Substitutions in a minibinder against a DUF6879 domain-containing protein

The target is a DUF6879 domain-containing protein from Actinomycetes.

Target sequence: MAVSNETAAALFSDFERSAFRLETLQTYTIPRDQPSYERFLAGEPKPAEYNASWETTVRQHVAAGKTMQRVKVVRRPFTDYTRYMFAWALPGNVAAGEDYLILDLTDRRVDLPDQDFWLFDDTTVLLLHYNADGTLRDRDLADQADVDQYRRWRDLALAEAVPFGEYRDRA

Starting binder sequence: LPEKMTIKEGLKILKDMGYSNDDAFYFAIEAYKHFKSKGIKANIETSILTQKEFYEALEKALKSKSNFQ

Here is the predicted structure of the unmutated complex.
């Protein structure tokens, strides 16, 4: 059952200890980001305050002692969108304190779902559902009966992924 | 626009003004962030925004990138 905007926003604001995200798509189609993405594709330099709102959010959570982690699944050759995220988004996210890891599945298989999700406090799973064109369709809470499986997928993703800085240095 | 409103009322106002569901989501994020910066746990039904706070949250929401998506 799809959740309201206010319910989803409360989860991102009110989690007490941890938030984990699995990112599975190679391209996300995001209208609010489109102007920035087009500037990147045109070869323009990154704006100084590209992602300031999120960076503030991350710093606030980390200052409160919370952890925020993401595993981004990537496959080479990178899409333009992945190159955009690596160049303009991830460095600031990591500098703000987000634990952003890369799982390169070009030449490996890891038994992870093709399902983007956030896991809050080991107890609450927010599913992200996408249309075929990469736009977000809705957000939904997973059944409590399924939460153990999502915890196992989070643990697997974290065990197999490499911190963004290390990934980029090795490449 | 009312001088004061709950967060829930603010979300309805945005919908009535034609803002997208995505804009409304980021507005809620900014509203919650506003109260958290003051040491207050926001409540969608009872936490009150002034008209100025409403517009400040909306401005920030419109500038936000899609980190939650």
């Amino acid at each position: 059952m799809a959740v309201s905007n206010e319910t989803a926003a409360a989860l991102f604001s009110d989690f007490e200890r941890s938030a984990f995200r699995l990112e599975t798509l190679q391209t996300y189609t995001i209208p609010r980001d489109q102007p920035s993405y087009e500037r990147f594709l045109a070869g323009e330099p990154k704006p100084a305050e590209y992602n300031a709102s999120w960076e503030t959010t991350v710093r606030q959570h980390v200052a409160a002692g919370k952890t925020m982690q993401r595993v981004k699944v990537v496959r080479r050759p990178f899409t333009d969108y992945t190159r955009y995220m690596f160049a303009w988004a991830l460095p600031g996210n990591v500098a703000a304190g987000e634990d952003y890891l890369i799982l390169d599945l070009t030449d490996r298989r890891v038994d992870l779902p093709d399902q983007d999700f956030w896991l809050f406090d080991d107890t609450t799973v927010l599913l992200l559902h996408y249309n075929a064109d990469g736009t977000l369709r809705d957000r939904d809470l997973a059944d409590q009966a399924d939460v153990d499986q999502y915890r196992r997928w989070r643990d697997l993703a974290l065990a197999e992924a490499v911190p963004f800085g290390e990934y980029r240095d090795r490449a | 626009l009312p001088e004061k409103m709950t967060i829930k009322e603010g979300l309805k106002i945005l919908k009535d003004m034609g803002y997208s569901n995505d804009d409304a989501f980021y507005f809620a994020i900014e509203a919650y962030k506003h109260f958290k910066s003051k040491g207050i746990k926001a409540n969608i039904e009872t936490s009150i925004l002034t008209q100025k706070e409403f517009y400040e949250a909306l401005e920030k929401a419109l500038k936000s990138k899609s980190n939650f998506q």

All structures and binding outcomes described here are predicted by computation, and none has been measured.

Round 1 makes two substitutions in the starting binder, A28W and S66K, and computed binding goes down sharply. In the starting baseline, Ala28 of helix 2 just grazes target Ala9, while Ser66 in the C-terminal tail lies against target Ile30 and Arg32 and hydrogen-bonds to Asp33. The variant cannot be placed on the target with confidence. Either larger side chain may crowd its site, but their effects cannot be separated.

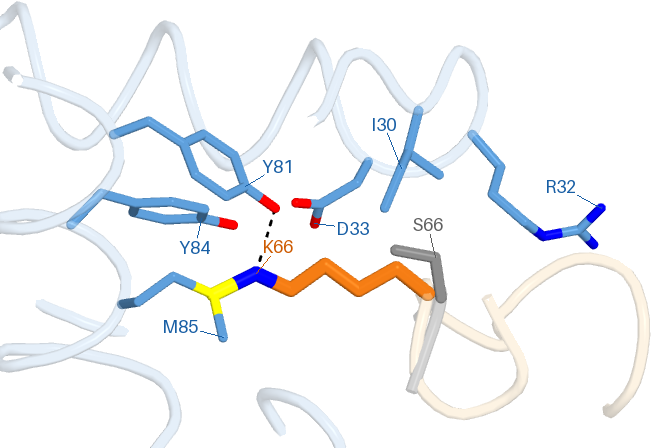
Binder substitution S66K near target Ile30, Arg32 and Asp33, with the old side chain in gray, the new one in orange and target residues in blue. Throughout, dashed lines are the polar contacts of just the one model drawn; the text counts only contacts that most of the models share.

Round 2 combines L11K and S64N, and ranks far lower than the baseline. Binder Leu11, in helix 1, rests against target Glu6, and Ser64 in the tail hydrogen-bonds to target Ser53 and, through its backbone, to Arg32. No reliable complex is predicted for the variant, so the contacts do not show which substitution is responsible.

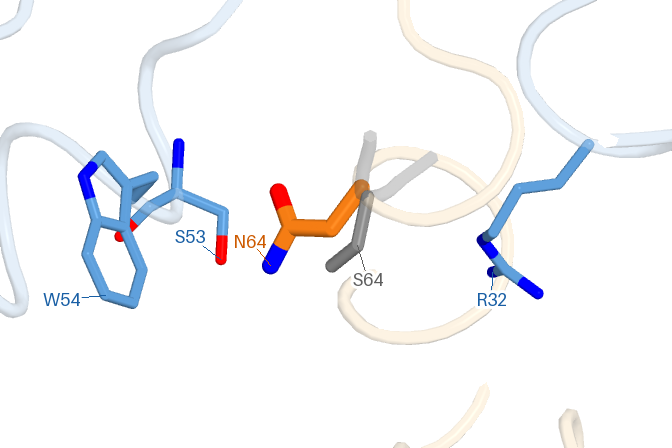
S64N, with the variant laid onto the earlier design's pose, near target Arg32, Ser53 and Trp54.

In round 3, D22F lowers predicted affinity. Asp22 in binder helix 2 forms a salt bridge with target Arg32, and with phenylalanine there the binding mode becomes uncertain. Removing a negative charge beside the arginine is a plausible cause, as is the added bulk.

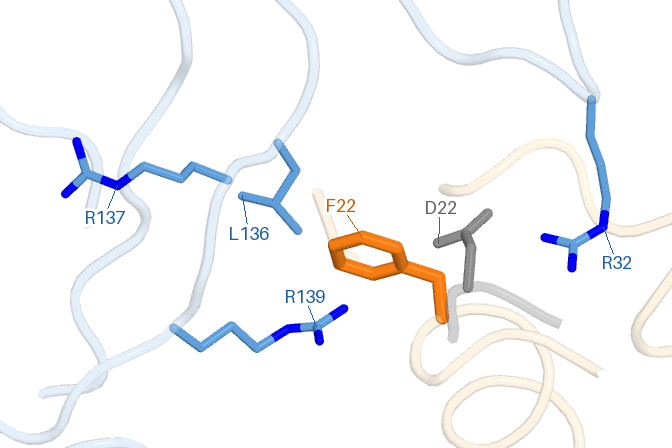
D22F with target Arg32, Leu136, Arg137 and Arg139.

Round 4 pairs F25M with S37R, both in helix 2, and the rank is essentially unchanged. Like the phenylalanine it replaces, Met25 lies against target Asn5, Ala8, Ala9, Phe12 and Arg139, suggesting that a flexible hydrophobic chain of similar size can stand in for the ring. Binder position 37 only brushes target Gln60 with either side chain. Neither substitution is kept.

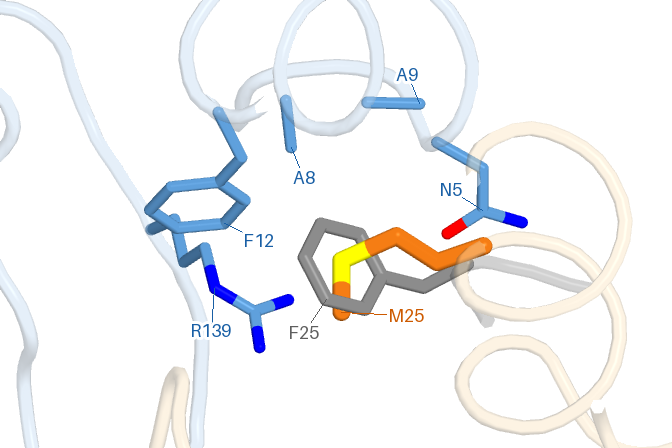
F25M among target Asn5, Ala8, Ala9, Phe12 and Arg139.

With F25W in round 5, the modelled interface deteriorates severely. The fit of binder Phe25 against the target patch around Ala8, Ala9 and Phe12 gives way to an uncertain placement of the binder. Tryptophan is also aromatic and largely nonpolar, so its greater size is the likely problem.

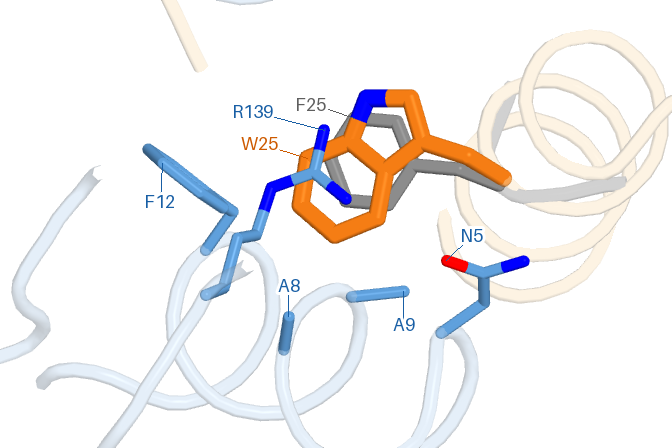
F25W beside target Asn5, Ala8, Ala9, Phe12 and Arg139.

Round 6 tests L11K alone, and predicted affinity is much lower. Lysine might be expected to pair with target Glu6, which the leucine touches, yet no dependable bound structure emerges. A long, charged side chain may disturb the packing around binder helix 1. This substitution is enough to account for round 2, leaving the effect of S64N unknown.

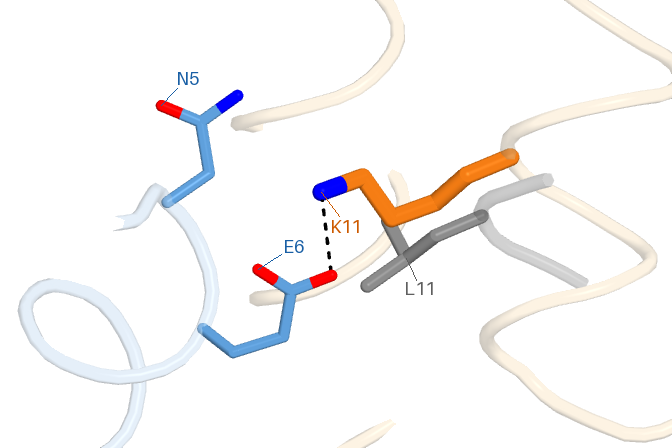
L11K near target Asn5 and Glu6.

Round 7 introduces F25Q, which ranks far below the baseline. The binder loses its well-defined position on the target. Glutamine is about as long as the tolerated methionine but ends in a polar amide, which probably makes a poor partner for the methyl groups of target Ala8 and Ala9 and the ring of Phe12.

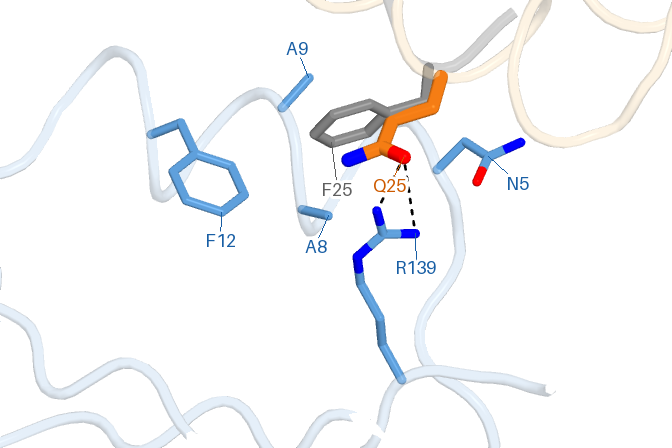
F25Q with target Asn5, Ala8, Ala9, Phe12 and Arg139.

In round 8, F25D sends computed binding steeply down. Target Arg139 borders the site of the original ring and could in principle pair with an acid, but the variant has no trustworthy pose. Aspartate is short and costly to remove from water, so the result suggests that covering the nonpolar patch matters more than matching the nearby charge.

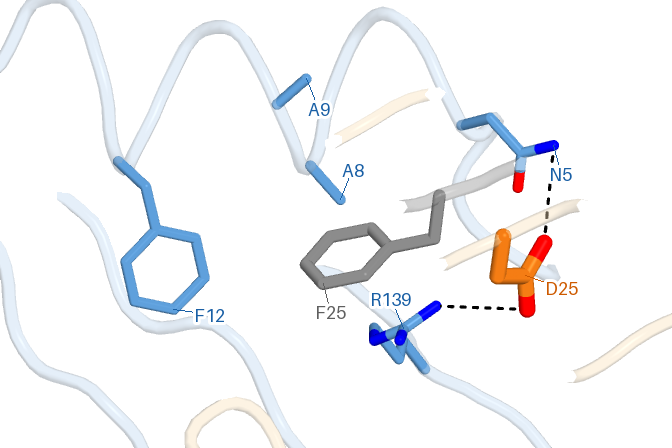
F25D shown with target Asn5, Ala8, Ala9, Phe12 and Arg139.

Round 9 places A61E in helix 3, and predicted affinity stays about level. Binder Glu61 keeps the alanine's backbone hydrogen bond to target Arg32 and adds a salt bridge to it. Meanwhile, binder Lys65 and Ser66 give up some contacts with target Asp33 and Tyr50, which may offset the new pairing. The starting design remains the baseline.

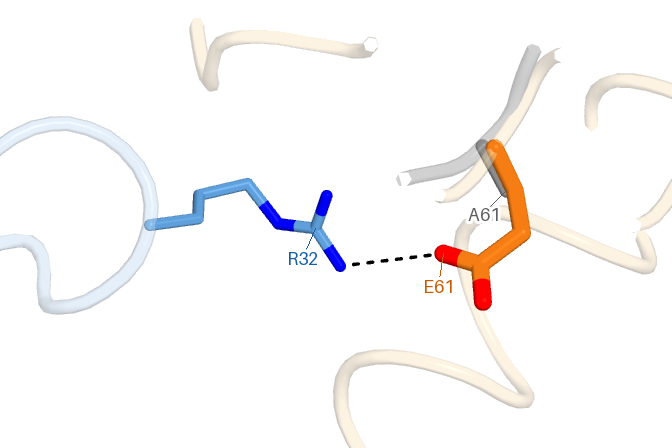
A61E next to target Arg32.

Round 10 makes F68Y in the tail, and computed binding goes up substantially. Both rings lie against target Phe12 and Trp54, with a backbone hydrogen bond to Trp118. Elsewhere, binder Tyr32 gains a hydrogen bond to the backbone of target Glu6, while binder Glu30 and Lys33 lose hydrogen bonds to target Ser53. The added hydroxyl has no evident partner, and the contacts do not explain the size of the gain. F68Y enters the baseline.

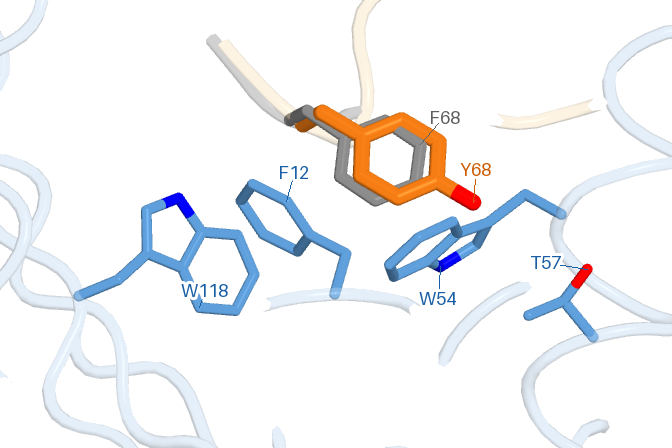
F68Y among target Phe12, Trp54, Thr57 and Trp118.

Round 11 adds I29V and L62D, and the variant ranks much lower than the new baseline. In binder helix 2, Ile29 reaches target Ala9 and Phe12, whereas the shorter valine reaches only Ala9. In helix 3, Asp62 forms a salt bridge with target Arg32, which the leucine hardly touched, but binder Asp22 loses its own bridge to that arginine and some tail hydrogen bonds disappear. Lost nonpolar contact and rearrangement around Arg32 could both contribute.

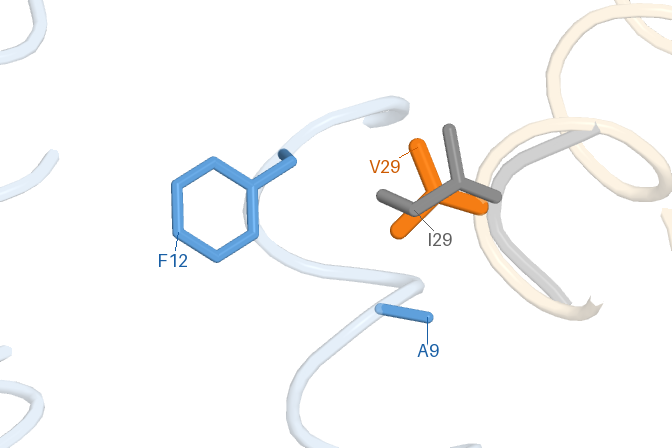
I29V beside target Ala9 and Phe12.

K33Q, in round 12, leaves computed binding about where it was. Lys33 of binder helix 2 hydrogen-bonds to target Thr57, and the glutamine bonds to target Gln60 instead. This polar stretch of the target appears to accept either long polar side chain. The baseline keeps lysine.

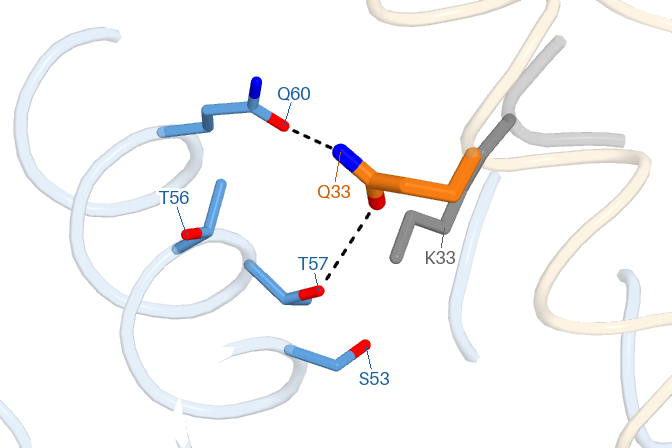
K33Q with target Ser53, Thr56, Thr57 and Gln60.

Round 13 tries L11G, and the modelled interface improves. Glycine gives up nearly all of the leucine's contact with target Glu6. Binder Ala28 now settles against that glutamate, while binder Tyr32 loses its hydrogen bond to the Glu6 backbone. Removing bulk from helix 1 may let helix 2 sit closer to the target, a reading consistent with the poor result for the long lysine. L11G is carried forward.

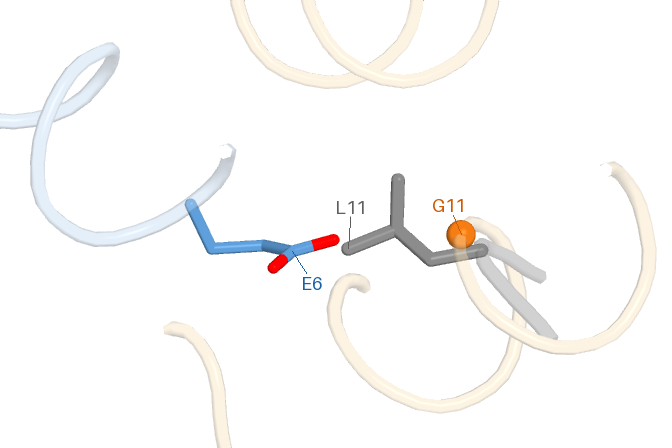
L11G next to target Glu6.

Round 14 combines F25V and I29A, and predicted affinity falls a long way. Binder Val25 retains only target Asn5 from the phenylalanine's broad footprint, and Ala29 scarcely reaches target Ala9. Neither touches target Phe12. A new salt bridge from binder Asp22 to target Arg139 does not compensate. Uncovering the nonpolar patch is the probable cause, though the share of each substitution is unknown.

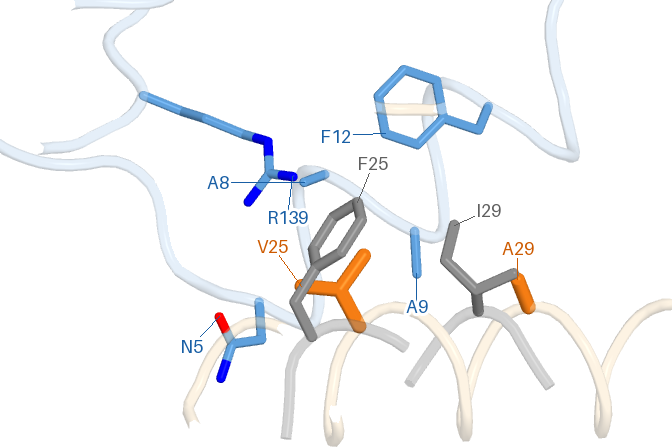
F25V and I29A with target Asn5, Ala8, Ala9, Phe12 and Arg139.

In round 15, Y26A and Y68V together rank far lower. Tyr26 in binder helix 2 lies along target Arg32, a contact that alanine almost entirely loses. Binder Val68 still touches target Phe12 and Trp54 and keeps the backbone hydrogen bond to Trp118, although it presumably covers less surface than a ring. The tail also loses contacts with target Tyr50 and Ile30. Either truncation, or both, could be responsible.

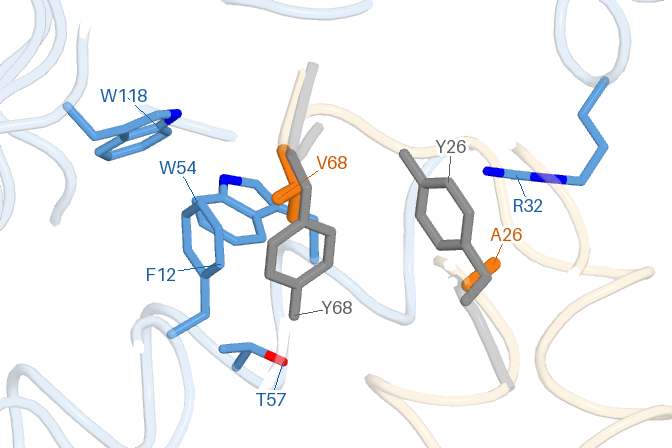
Y68V and Y26A with target Phe12, Arg32, Trp54, Thr57 and Trp118.

Round 16 brings D22G and K36L into helix 2, and the modelled interface deteriorates greatly. Glycine removes the salt bridge to target Arg32 and may destabilize the helix. Leucine relieves the like-charge proximity of binder Lys36 to target Lys66, but forfeits the hydrogen bond to the backbone of target Ser13 and only skims Ser13, Gln60 and His61. Each substitution removes a polar interaction, so neither can be singled out.

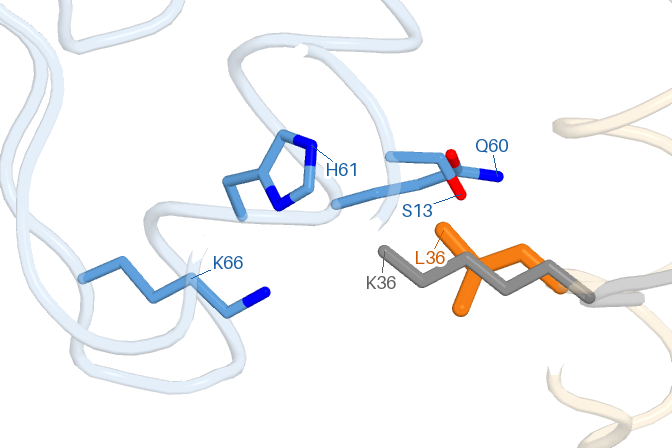
K36L near target Ser13, Gln60, His61 and Lys66.

Round 17 pairs Y26D with I44A, and predicted affinity is higher. Binder Asp26 replaces the tyrosine's packing against target Arg32 with a salt bridge, and binder Ser64 gains a hydrogen bond to the same arginine as binder Asp22 loses its bridge. Ala44, in a binder loop, touches target Glu6 as the isoleucine did, and binder Tyr32 regains its bond to the Glu6 backbone. Better charge pairing or less crowding may explain the gain, but neither substitution is tested alone. Both join the baseline.

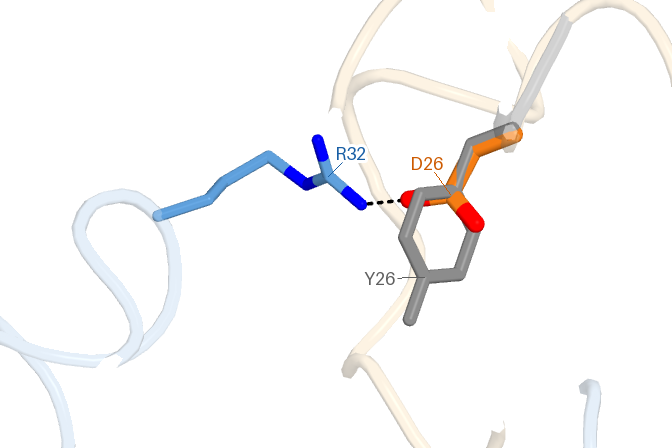
Y26D beside target Arg32.

In round 18, D26S ranks about level with the baseline. Serine hydrogen-bonds to target Arg32 in place of the salt bridge, and binder Asp22 resumes its pairing with the arginine. The acidic partner can apparently come from either position. Asp26 is retained.

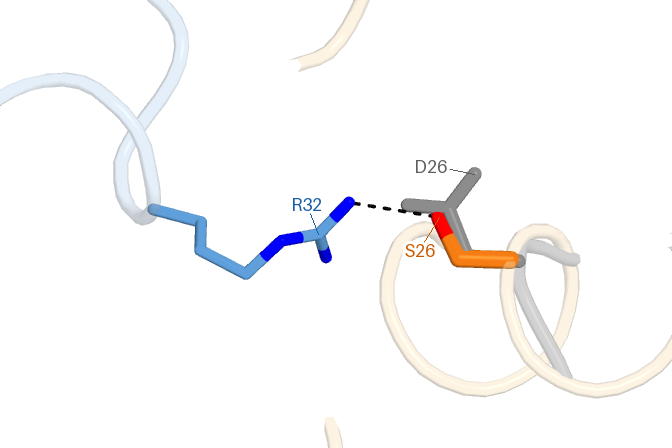
D26S with target Arg32.

The best design is the one from round 17. It carries L11G, Y26D, I44A and F68Y, ranks far higher than the start, and has a confidently predicted interface.

Final binder sequence: LPEKMTIKEGGKILKDMGYSNDDAFDFAIEAYKHFKSKGIKANAETSILTQKEFYEALEKALKSKSNYQ

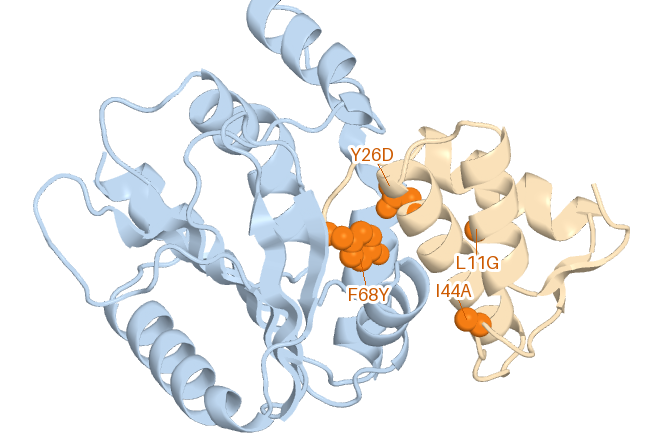
The whole final complex, with the target in pale blue, the binder in pale orange and side chains that differ from the start as orange spheres.

The predictions favor a binder that covers target Phe12 from both helix 2 and the tail. Binder position 25 suits a fairly large hydrophobic side chain, phenylalanine or apparently methionine, with isoleucine at position 29 completing the cover of target Ala9 and Phe12. At binder position 68, tyrosine is the best residue tried against target Phe12 and Trp54. The surrounding tail, Ser64 to Gln69, supplies hydrogen bonds, many through its backbone.

Around target Arg32, the predictions favor acidic and small polar groups, provided here by binder Asp23, Asp26 and Ser64, with Asp22 as an alternative partner. A further salt bridge to that arginine does not by itself raise predicted affinity. Near target Glu6 they favor small side chains, namely glycine at binder position 11 and possibly alanine at 28 and 44. Binder position 33 accepts lysine or glutamine.

The binder substitutions to avoid are tryptophan, glutamine or aspartate at 25, lysine at 11 and phenylalanine at 22. On the less direct evidence of paired substitutions, the predictions also disfavor shrinking the side chains at 25, 29 or 68, enlarging those at 28 or 66, and removing the polar contacts of Asp22 and Lys36 together.